Biochemist: What surface of the target does the binder cover? The target is a bacterial four helix bundle protein, and the binder is a 76-residue minibinder.

Target: MNDKLVMTNQVQNPKVKRNYDLFDRTSKFGSEIIIFVKGIKENNINKSIINQLIRSATSIGANYMEADCAESKKDFIHKIGISKKEAKETTHWLHMLATAEPDEAEKCRKLWQEAHELTLIFSAIVKRKYN

Starting binder: DEEEELEADIEEMLELYSGYEPEFKEVKEKFEKGEISDEEALDEAEKIADSSDDEEFKKSAKRLIKLLKEQLKSIQ

Modelled complex:
Amino acid sequence: MNDKLVMTNQVQNPKVKRNYDLFDRTSKFGSEIIIFVKGIKENNINKSIINQLIRSATSIGANYMEADCAESKKDFIHKIGISKKEAKETTHWLHMLATAEPDEAEKCRKLWQEAHELTLIFSAIVKRKYN
Amino acid sequence: DEEEELEADIEEMLELYSGYEPEFKEVKEKFEKGEISDEEALDEAEKIADSSDDEEFKKSAKRLIKLLKEQLKSIQ
Repeated sequence: MNDKLVMTNQVQNPKVKRNYDLFDRTSKFGSEIIIFVKGIKENNINKSIINQLIRSATSIGANYMEADCAESKKDFIHKIGISKKEAKETTHWLHMLATAEPDEAEKCRKLWQEAHELTLIFSAIVKRKYN
Repeated sequence: DEEEELEADIEEMLELYSGYEPEFKEVKEKFEKGEISDEEALDEAEKIADSSDDEEFKKSAKRLIKLLKEQLKSIQ
């Protein structure tokens, strides 16, 4: 009887049972930002912008994961609100990076569109009625 | 106040998606002019998203639209 082996495999792969849309999406976005900026030659002007972009973009998913572990509705809303703020901040840093690195402007625009859409999604989640 | 925030979010969604499908621009213009309601704008947006051949766009747009529809129902 191999019920534990089957259950262990399902538990060890919670991604299949969880909200793949936002877990995977925010993780993929952070990864895409990292891969994107690795391809940019750093200089004295863009280094600070790149560091801020990485921080804000990867914080979106980190705070979303914390929301998944929230112990109350208030804590959940608070963490989603942080994810929203980080997504909005990411749009700013992508604009700044496009200014600093014009050759990267189209990639910045595509990533900006994703960050902006995440901002709208988190805004709607924060405003959802929970009682 | 909640309705004003919902209308702003609908407008921003329609503006964002106008870059993907031109039909969203027409919905946005009607919505800005008050020619269609919040519900009508969201229904039109969903129809446009459903007709898209871009599966990633369709999936993303339908999620946001469903969330906004939930917000609308919660206000009513």

Structural biologist: It covers a helical face running from target Q113 to K129, along with nearby D21, L22 and R25. Charged residues border a nonpolar patch formed by the target's L22, L120, I121, A124 and I125. Binder helices 1 and 4 lie against this face. Every structure here, and every gain, loss or lack of change, is computed rather than measured.

Biochemist: Call the best design so far the baseline. What do E12Q and E70D do in the opening round?

Structural biologist: The variant is expected to be a weaker binder. In the baseline, E12 on helix 1 rests against target L120, and E70 on helix 4 forms a salt bridge with target R128. The variant cannot be placed reliably, and neither substitution can be singled out.

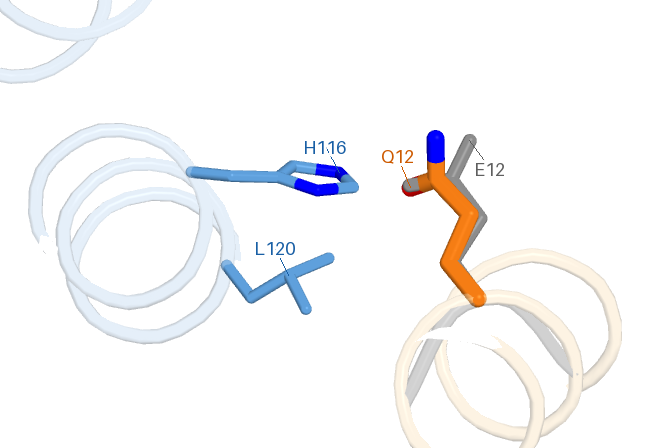
E12Q overlaid on the earlier pose near target H116 and L120, with the old side chain gray, the new one orange and target residues blue. Only one of the repeated predictions is pictured each time, with dashes for its possible hydrogen bonds; the description keeps to bonds found in a majority of the models.

Biochemist: And D9Y, on helix 1?

Structural biologist: It is predicted to be damaging. D9 pairs with the positive charge of target K127, which a neutral tyrosine cannot balance. That may explain the loss, though the new binding arrangement is uncertain.

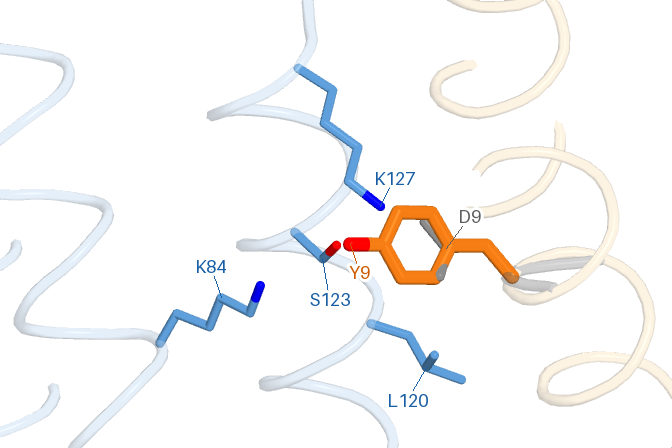
D9Y overlaid on the earlier pose, with target K84, L120, S123 and K127.

Biochemist: What about S60Q, on helix 4?

Structural biologist: That is predicted to be tolerated, with no real change, so the baseline stays. Serine hydrogen-bonds to target R25 and E117, whereas glutamine lies against R25, perhaps compensating for the lost bonds.

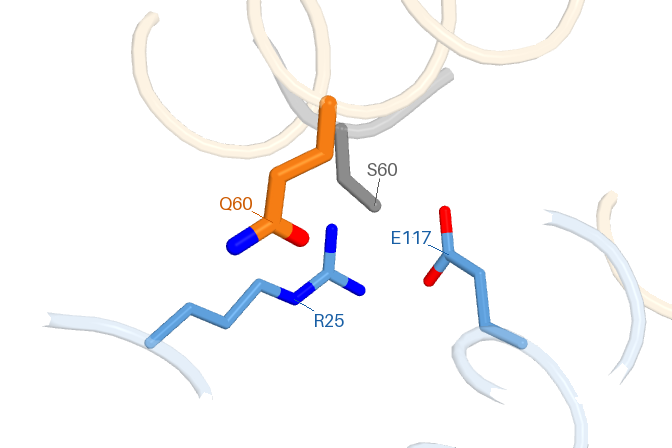
S60Q beside target R25 and E117.

Biochemist: How do R63E and Q71E fare together?

Structural biologist: This helix 4 pair is predicted to be advantageous and enters the baseline. R63 forms a salt bridge with target D21 and touches L22, but sits near the target's positive R25. E63 has no lasting contact, while E71 meets target K127 as glutamine does. Less repulsion at 63 or a better charge match at 71 could be responsible.

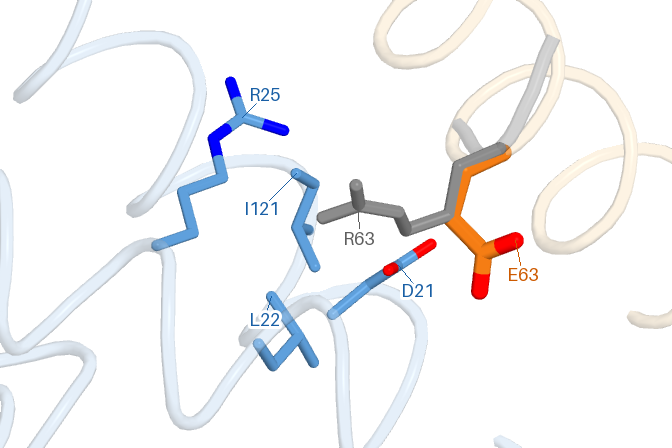
R63E among target D21, L22, R25 and I121.

Biochemist: What happens with L64F?

Structural biologist: A much weaker binder is expected. L64, on helix 4, nestles against target L120 and I121. Phenylalanine is also nonpolar, so its bulk or shape may be the problem, but there is no dependable model of the complex to confirm it.

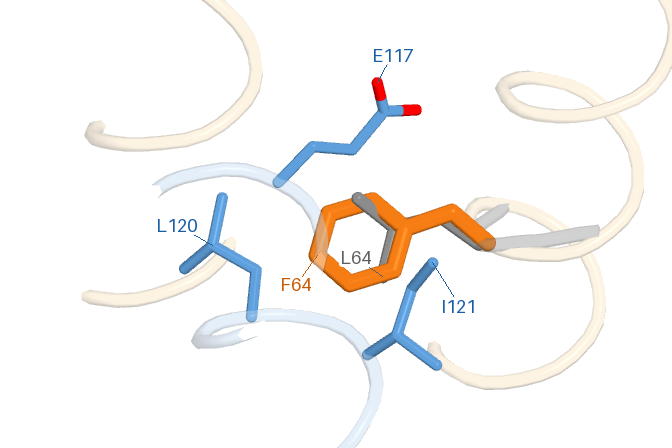
L64F overlaid on the earlier pose, with target E117, L120 and I121.

Biochemist: And S60A?

Structural biologist: It is predicted to be severely damaging. Alanine cannot make serine's hydrogen bonds to target R25 and E117, and the binder's placement becomes uncertain. Since glutamine is tolerated, the site may need either those bonds or enough reach to lean on R25.

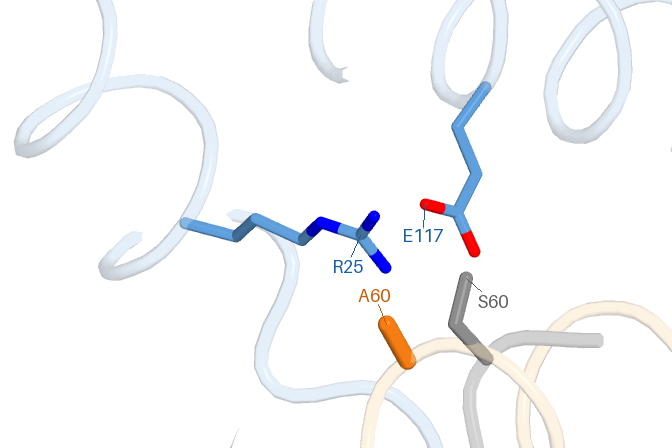
S60A beside target R25 and E117.

Biochemist: What does E63F do?

Structural biologist: The result is expected to be a much stronger binder, and it becomes the baseline. Where glutamate has no regular partner, phenylalanine settles against target L22 and I121. The ring probably shields both nonpolar side chains from water, joining two parts of the target surface.

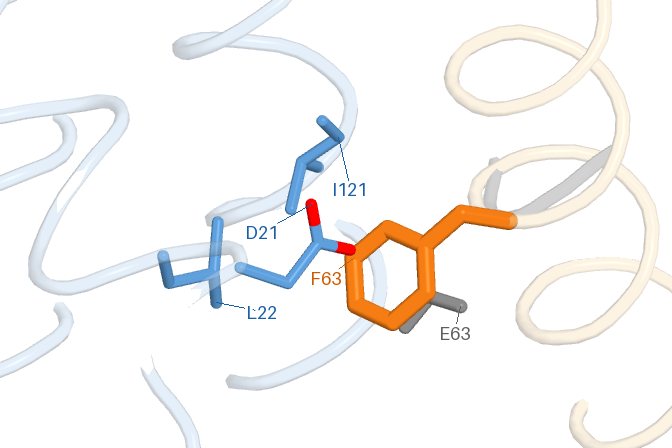
E63F with target D21, L22 and I121.

Biochemist: How about L68S, further along helix 4?

Structural biologist: The substitution is predicted to be damaging. L68 only grazes target A124, and serine holds no contact, but neighboring binder L67 also loses touch with target I121. L68 may therefore help position the helix.

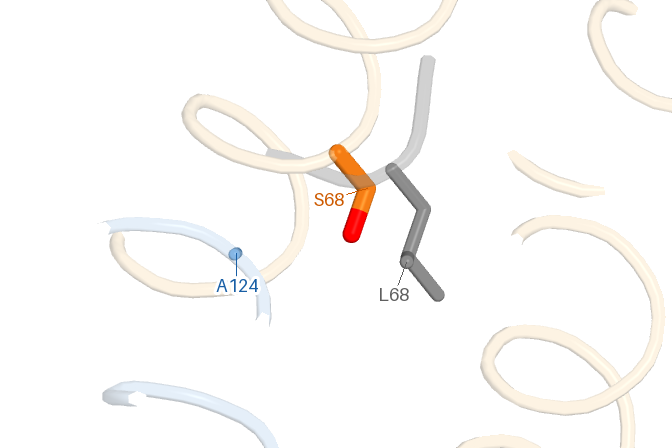
L68S near target A124.

Biochemist: What comes of F63K?

Structural biologist: This variant is expected to be a far weaker binder. Lysine still reaches target L22 and adds a salt bridge to D21, but gives up I121. An exposed charge pair apparently cannot replace the ring's nonpolar packing.

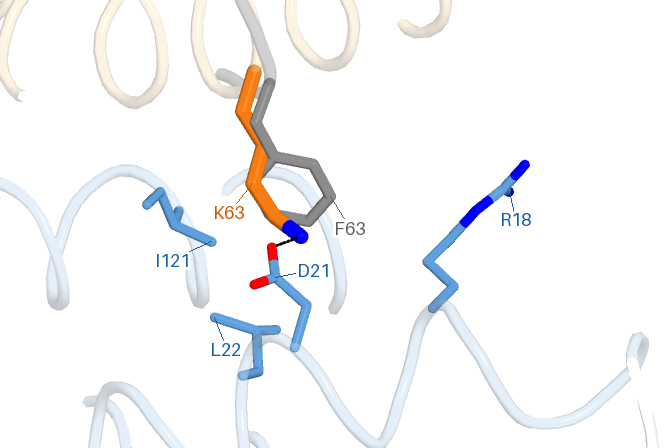
F63K with target R18, D21, L22 and I121.

Biochemist: And a round with E5D and E12L, both on helix 1?

Structural biologist: Together they are predicted to be highly damaging. E5 lies against target K127, which the shorter aspartate hardly reaches, while L12 keeps glutamate's contact with target L120. Elsewhere, binder D9 gains contact with L120, binder L16 trades packing on target Q113 for a backbone hydrogen bond, and binder S74 leaves target K129. The blame cannot be divided between the substitutions.

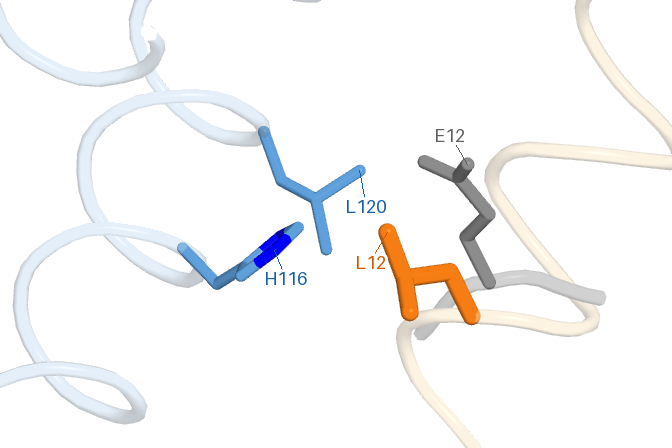
E12L beside target H116 and L120.

Biochemist: What about F63N with E71K?

Structural biologist: A much weaker binder is expected, with no trustworthy placement. Asparagine removes the ring that covers target L22 and I121, and lysine puts a positive charge where E71 meets target K127. Either could hurt.

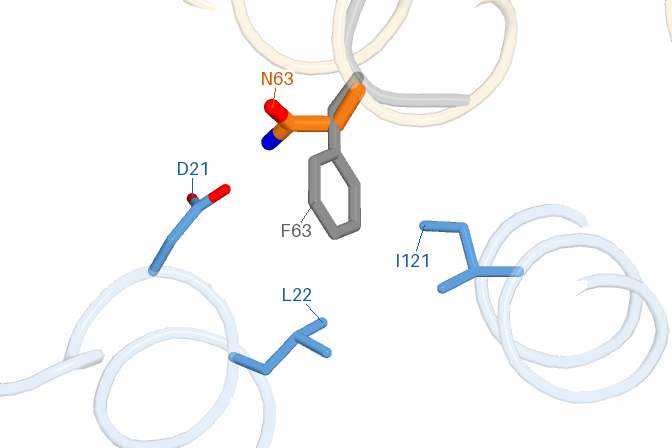
F63N overlaid on the earlier pose, with target D21, L22 and I121.

Biochemist: How does Y20K fare, on helix 1?

Structural biologist: It is predicted to be advantageous and is carried forward. The tyrosine rests on target Q113, while lysine has no persistent target partner, so the contacts do not explain the gain.

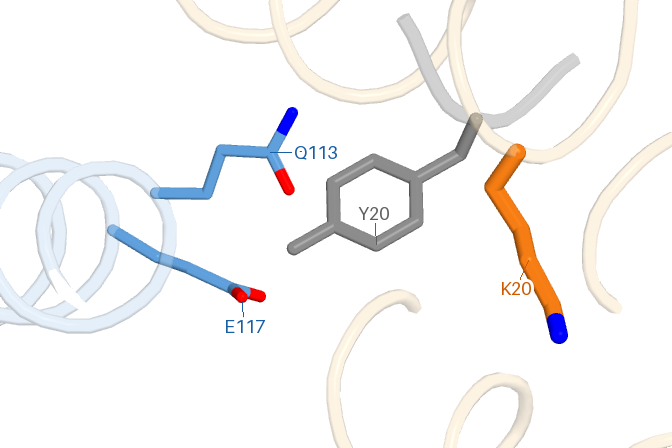
Y20K near target Q113 and E117.

Biochemist: And K59Q, on helix 4?

Structural biologist: It is predicted to be neutral and is not kept. K59 pairs with target D21 in the starting design but has no stable contact in this baseline. Glutamine merely brushes the target's own Y20, so little seems to be at stake.

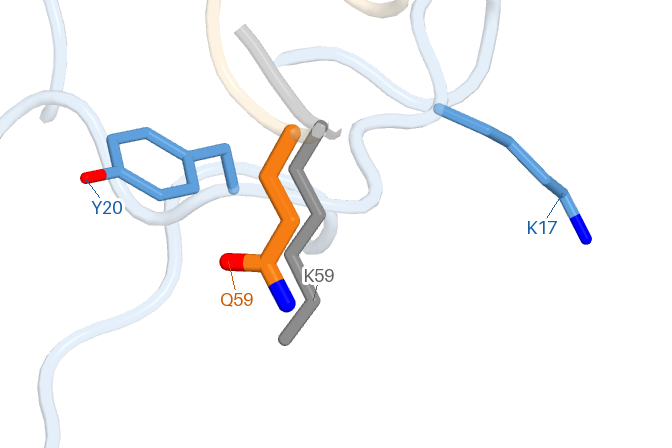
K59Q near target K17 and Y20.

Biochemist: What does L67Y give?

Structural biologist: That design is expected to be a weaker binder. Leucine spans target I121, A124 and I125, and tyrosine loses A124. New contacts appear, from binder E12, F63 and E71 to target H116, D21 and A124 respectively, but they apparently cannot offset a poorer fit at 67.

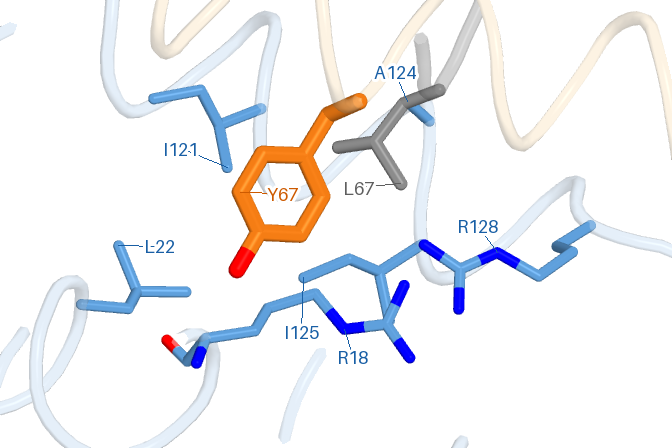
L67Y with target residues including I121, A124 and I125.

Biochemist: Suppose E12R is combined with S60Q?

Structural biologist: The combination is predicted to be tolerated, without a gain, so the baseline stands. Arginine stays against target L120 but loses E12's hydrogen bond to target H116. Glutamine again exchanges serine's bonds for packing on target R25. Those hydrogen bonds seem replaceable, at least in this pairing.

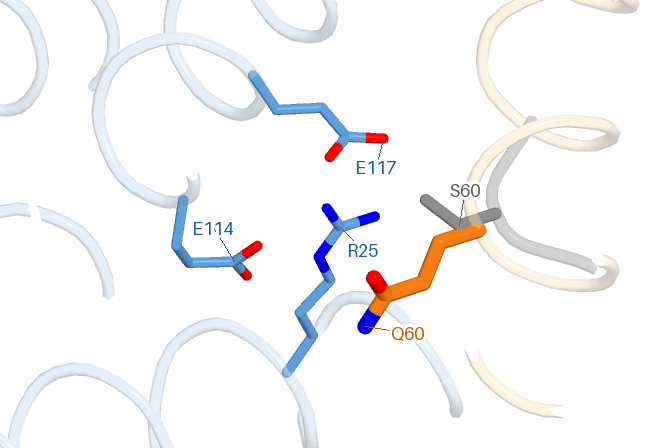
S60Q with target R25, E114 and E117.

Biochemist: What about L68A and E70F?

Structural biologist: They are predicted to be very damaging. Alanine loses the light touch on target A124, and phenylalanine lies against target R128 without glutamate's salt bridge. Binder L67 also parts from target I125. Lost charge pairing and lost support for L67 are both plausible causes.

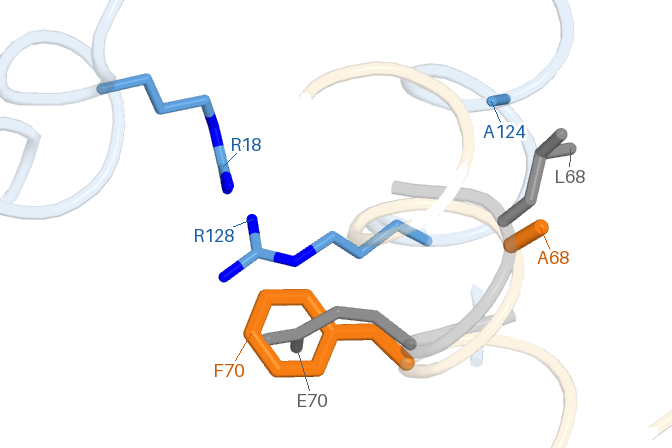
E70F and L68A with target R18, A124 and R128.

Biochemist: And L16R with L64S?

Structural biologist: The variant is expected to be a far weaker binder. In the baseline, L16 on helix 1 covers target Q113, H116 and E117, and L64 covers target L120 and I121. The binder now sits differently: R16 hydrogen-bonds to target H95 and lies against it and W112, while S64 hydrogen-bonds to target Q113 and H116. Replacing both leucines with polar residues probably removes packing that holds the original orientation.

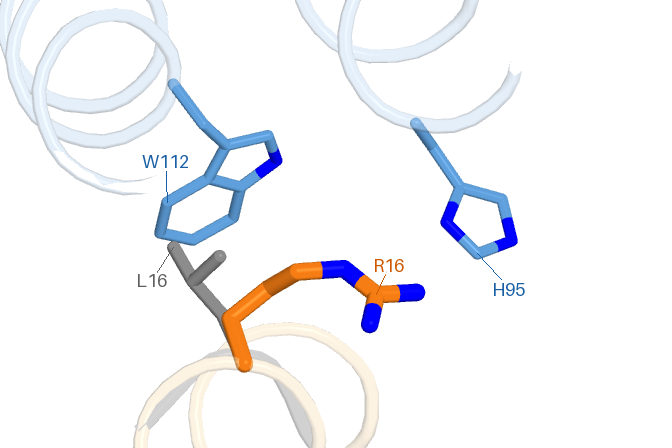
L16R near target H95 and W112, with the old binder overlaid on the new pose.

Biochemist: How do E2D and L67I turn out?

Structural biologist: The pair is predicted to be strongly damaging. E2, on helix 1, has no steady partner in this baseline, and aspartate just skims target N131. Isoleucine retains target A124 and I125 but loses I121. Its branching near the backbone may fit poorly, although this round does not isolate that effect.

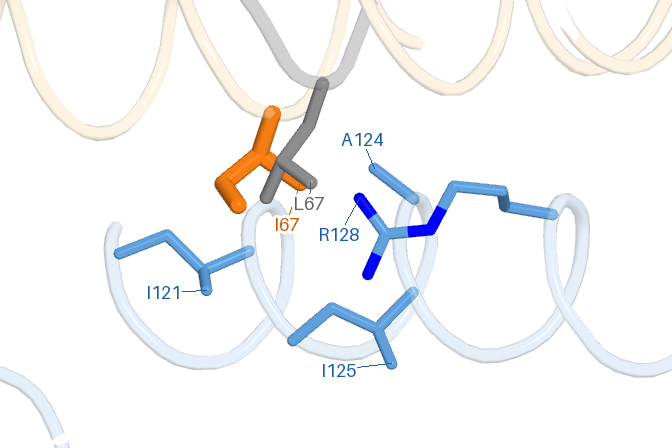
L67I with target I121, A124, I125 and R128.

Biochemist: What does D9W do?

Structural biologist: A much weaker binder is expected. Aspartate hydrogen-bonds to target S123 and forms a salt bridge with K127. Tryptophan instead spreads over target S123, A124 and K127, and binder E2 gains contact with K127. Taken with D9Y, this suggests that a small acid suits the site better than an aromatic ring.

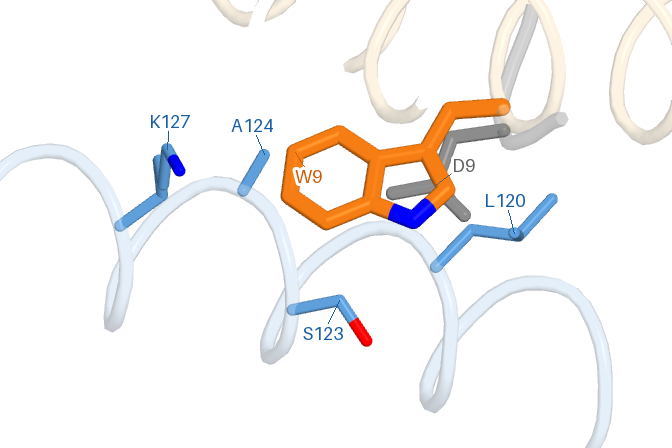
D9W with target L120, S123, A124 and K127.

Biochemist: Which design is best overall?

Structural biologist: The one carrying Y20K, R63F and Q71E, which is expected to be a much stronger binder than the start.

Its sequence is: DEEEELEADIEEMLELYSGKEPEFKEVKEKFEKGEISDEEALDEAEKIADSSDDEEFKKSAKFLIKLLKEELKSIQ

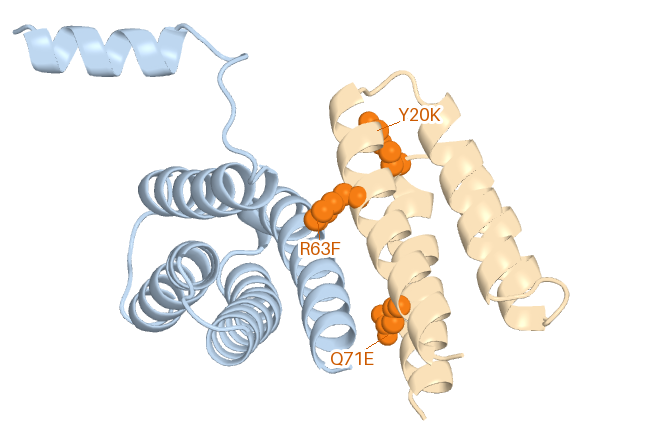
The final complex, with the target pale blue, the binder pale orange and side chains that differ from the start as orange spheres.

Biochemist: So what does this target want from a binder?

Structural biologist: The predictions favor a closely fitted nonpolar center on helix 4: F63 against target L22 and I121, L64 against target L120 and I121, and L67 across target I121, A124 and I125. Phenylalanine at 63 gives the largest predicted gain, while leucine is preferred over the alternatives tried at 64, 67 and the adjoining 68. On helix 1, L16 and Y17 cover the area around target E117, though neither is changed alone.

Around that center, they favor acids facing the target's basic residues: binder E5, D9 and E71 at K127, and binder E70 at R128. The evidence is clearest for D9, since the others change only in pairs. Binder position 60 accepts serine or glutamine beside target R25, and position 20 does better with lysine than tyrosine. The predictions argue against aromatic rings at 9, 64 and 67, alanine at 60, serine at 68, and a charged side chain in place of F63.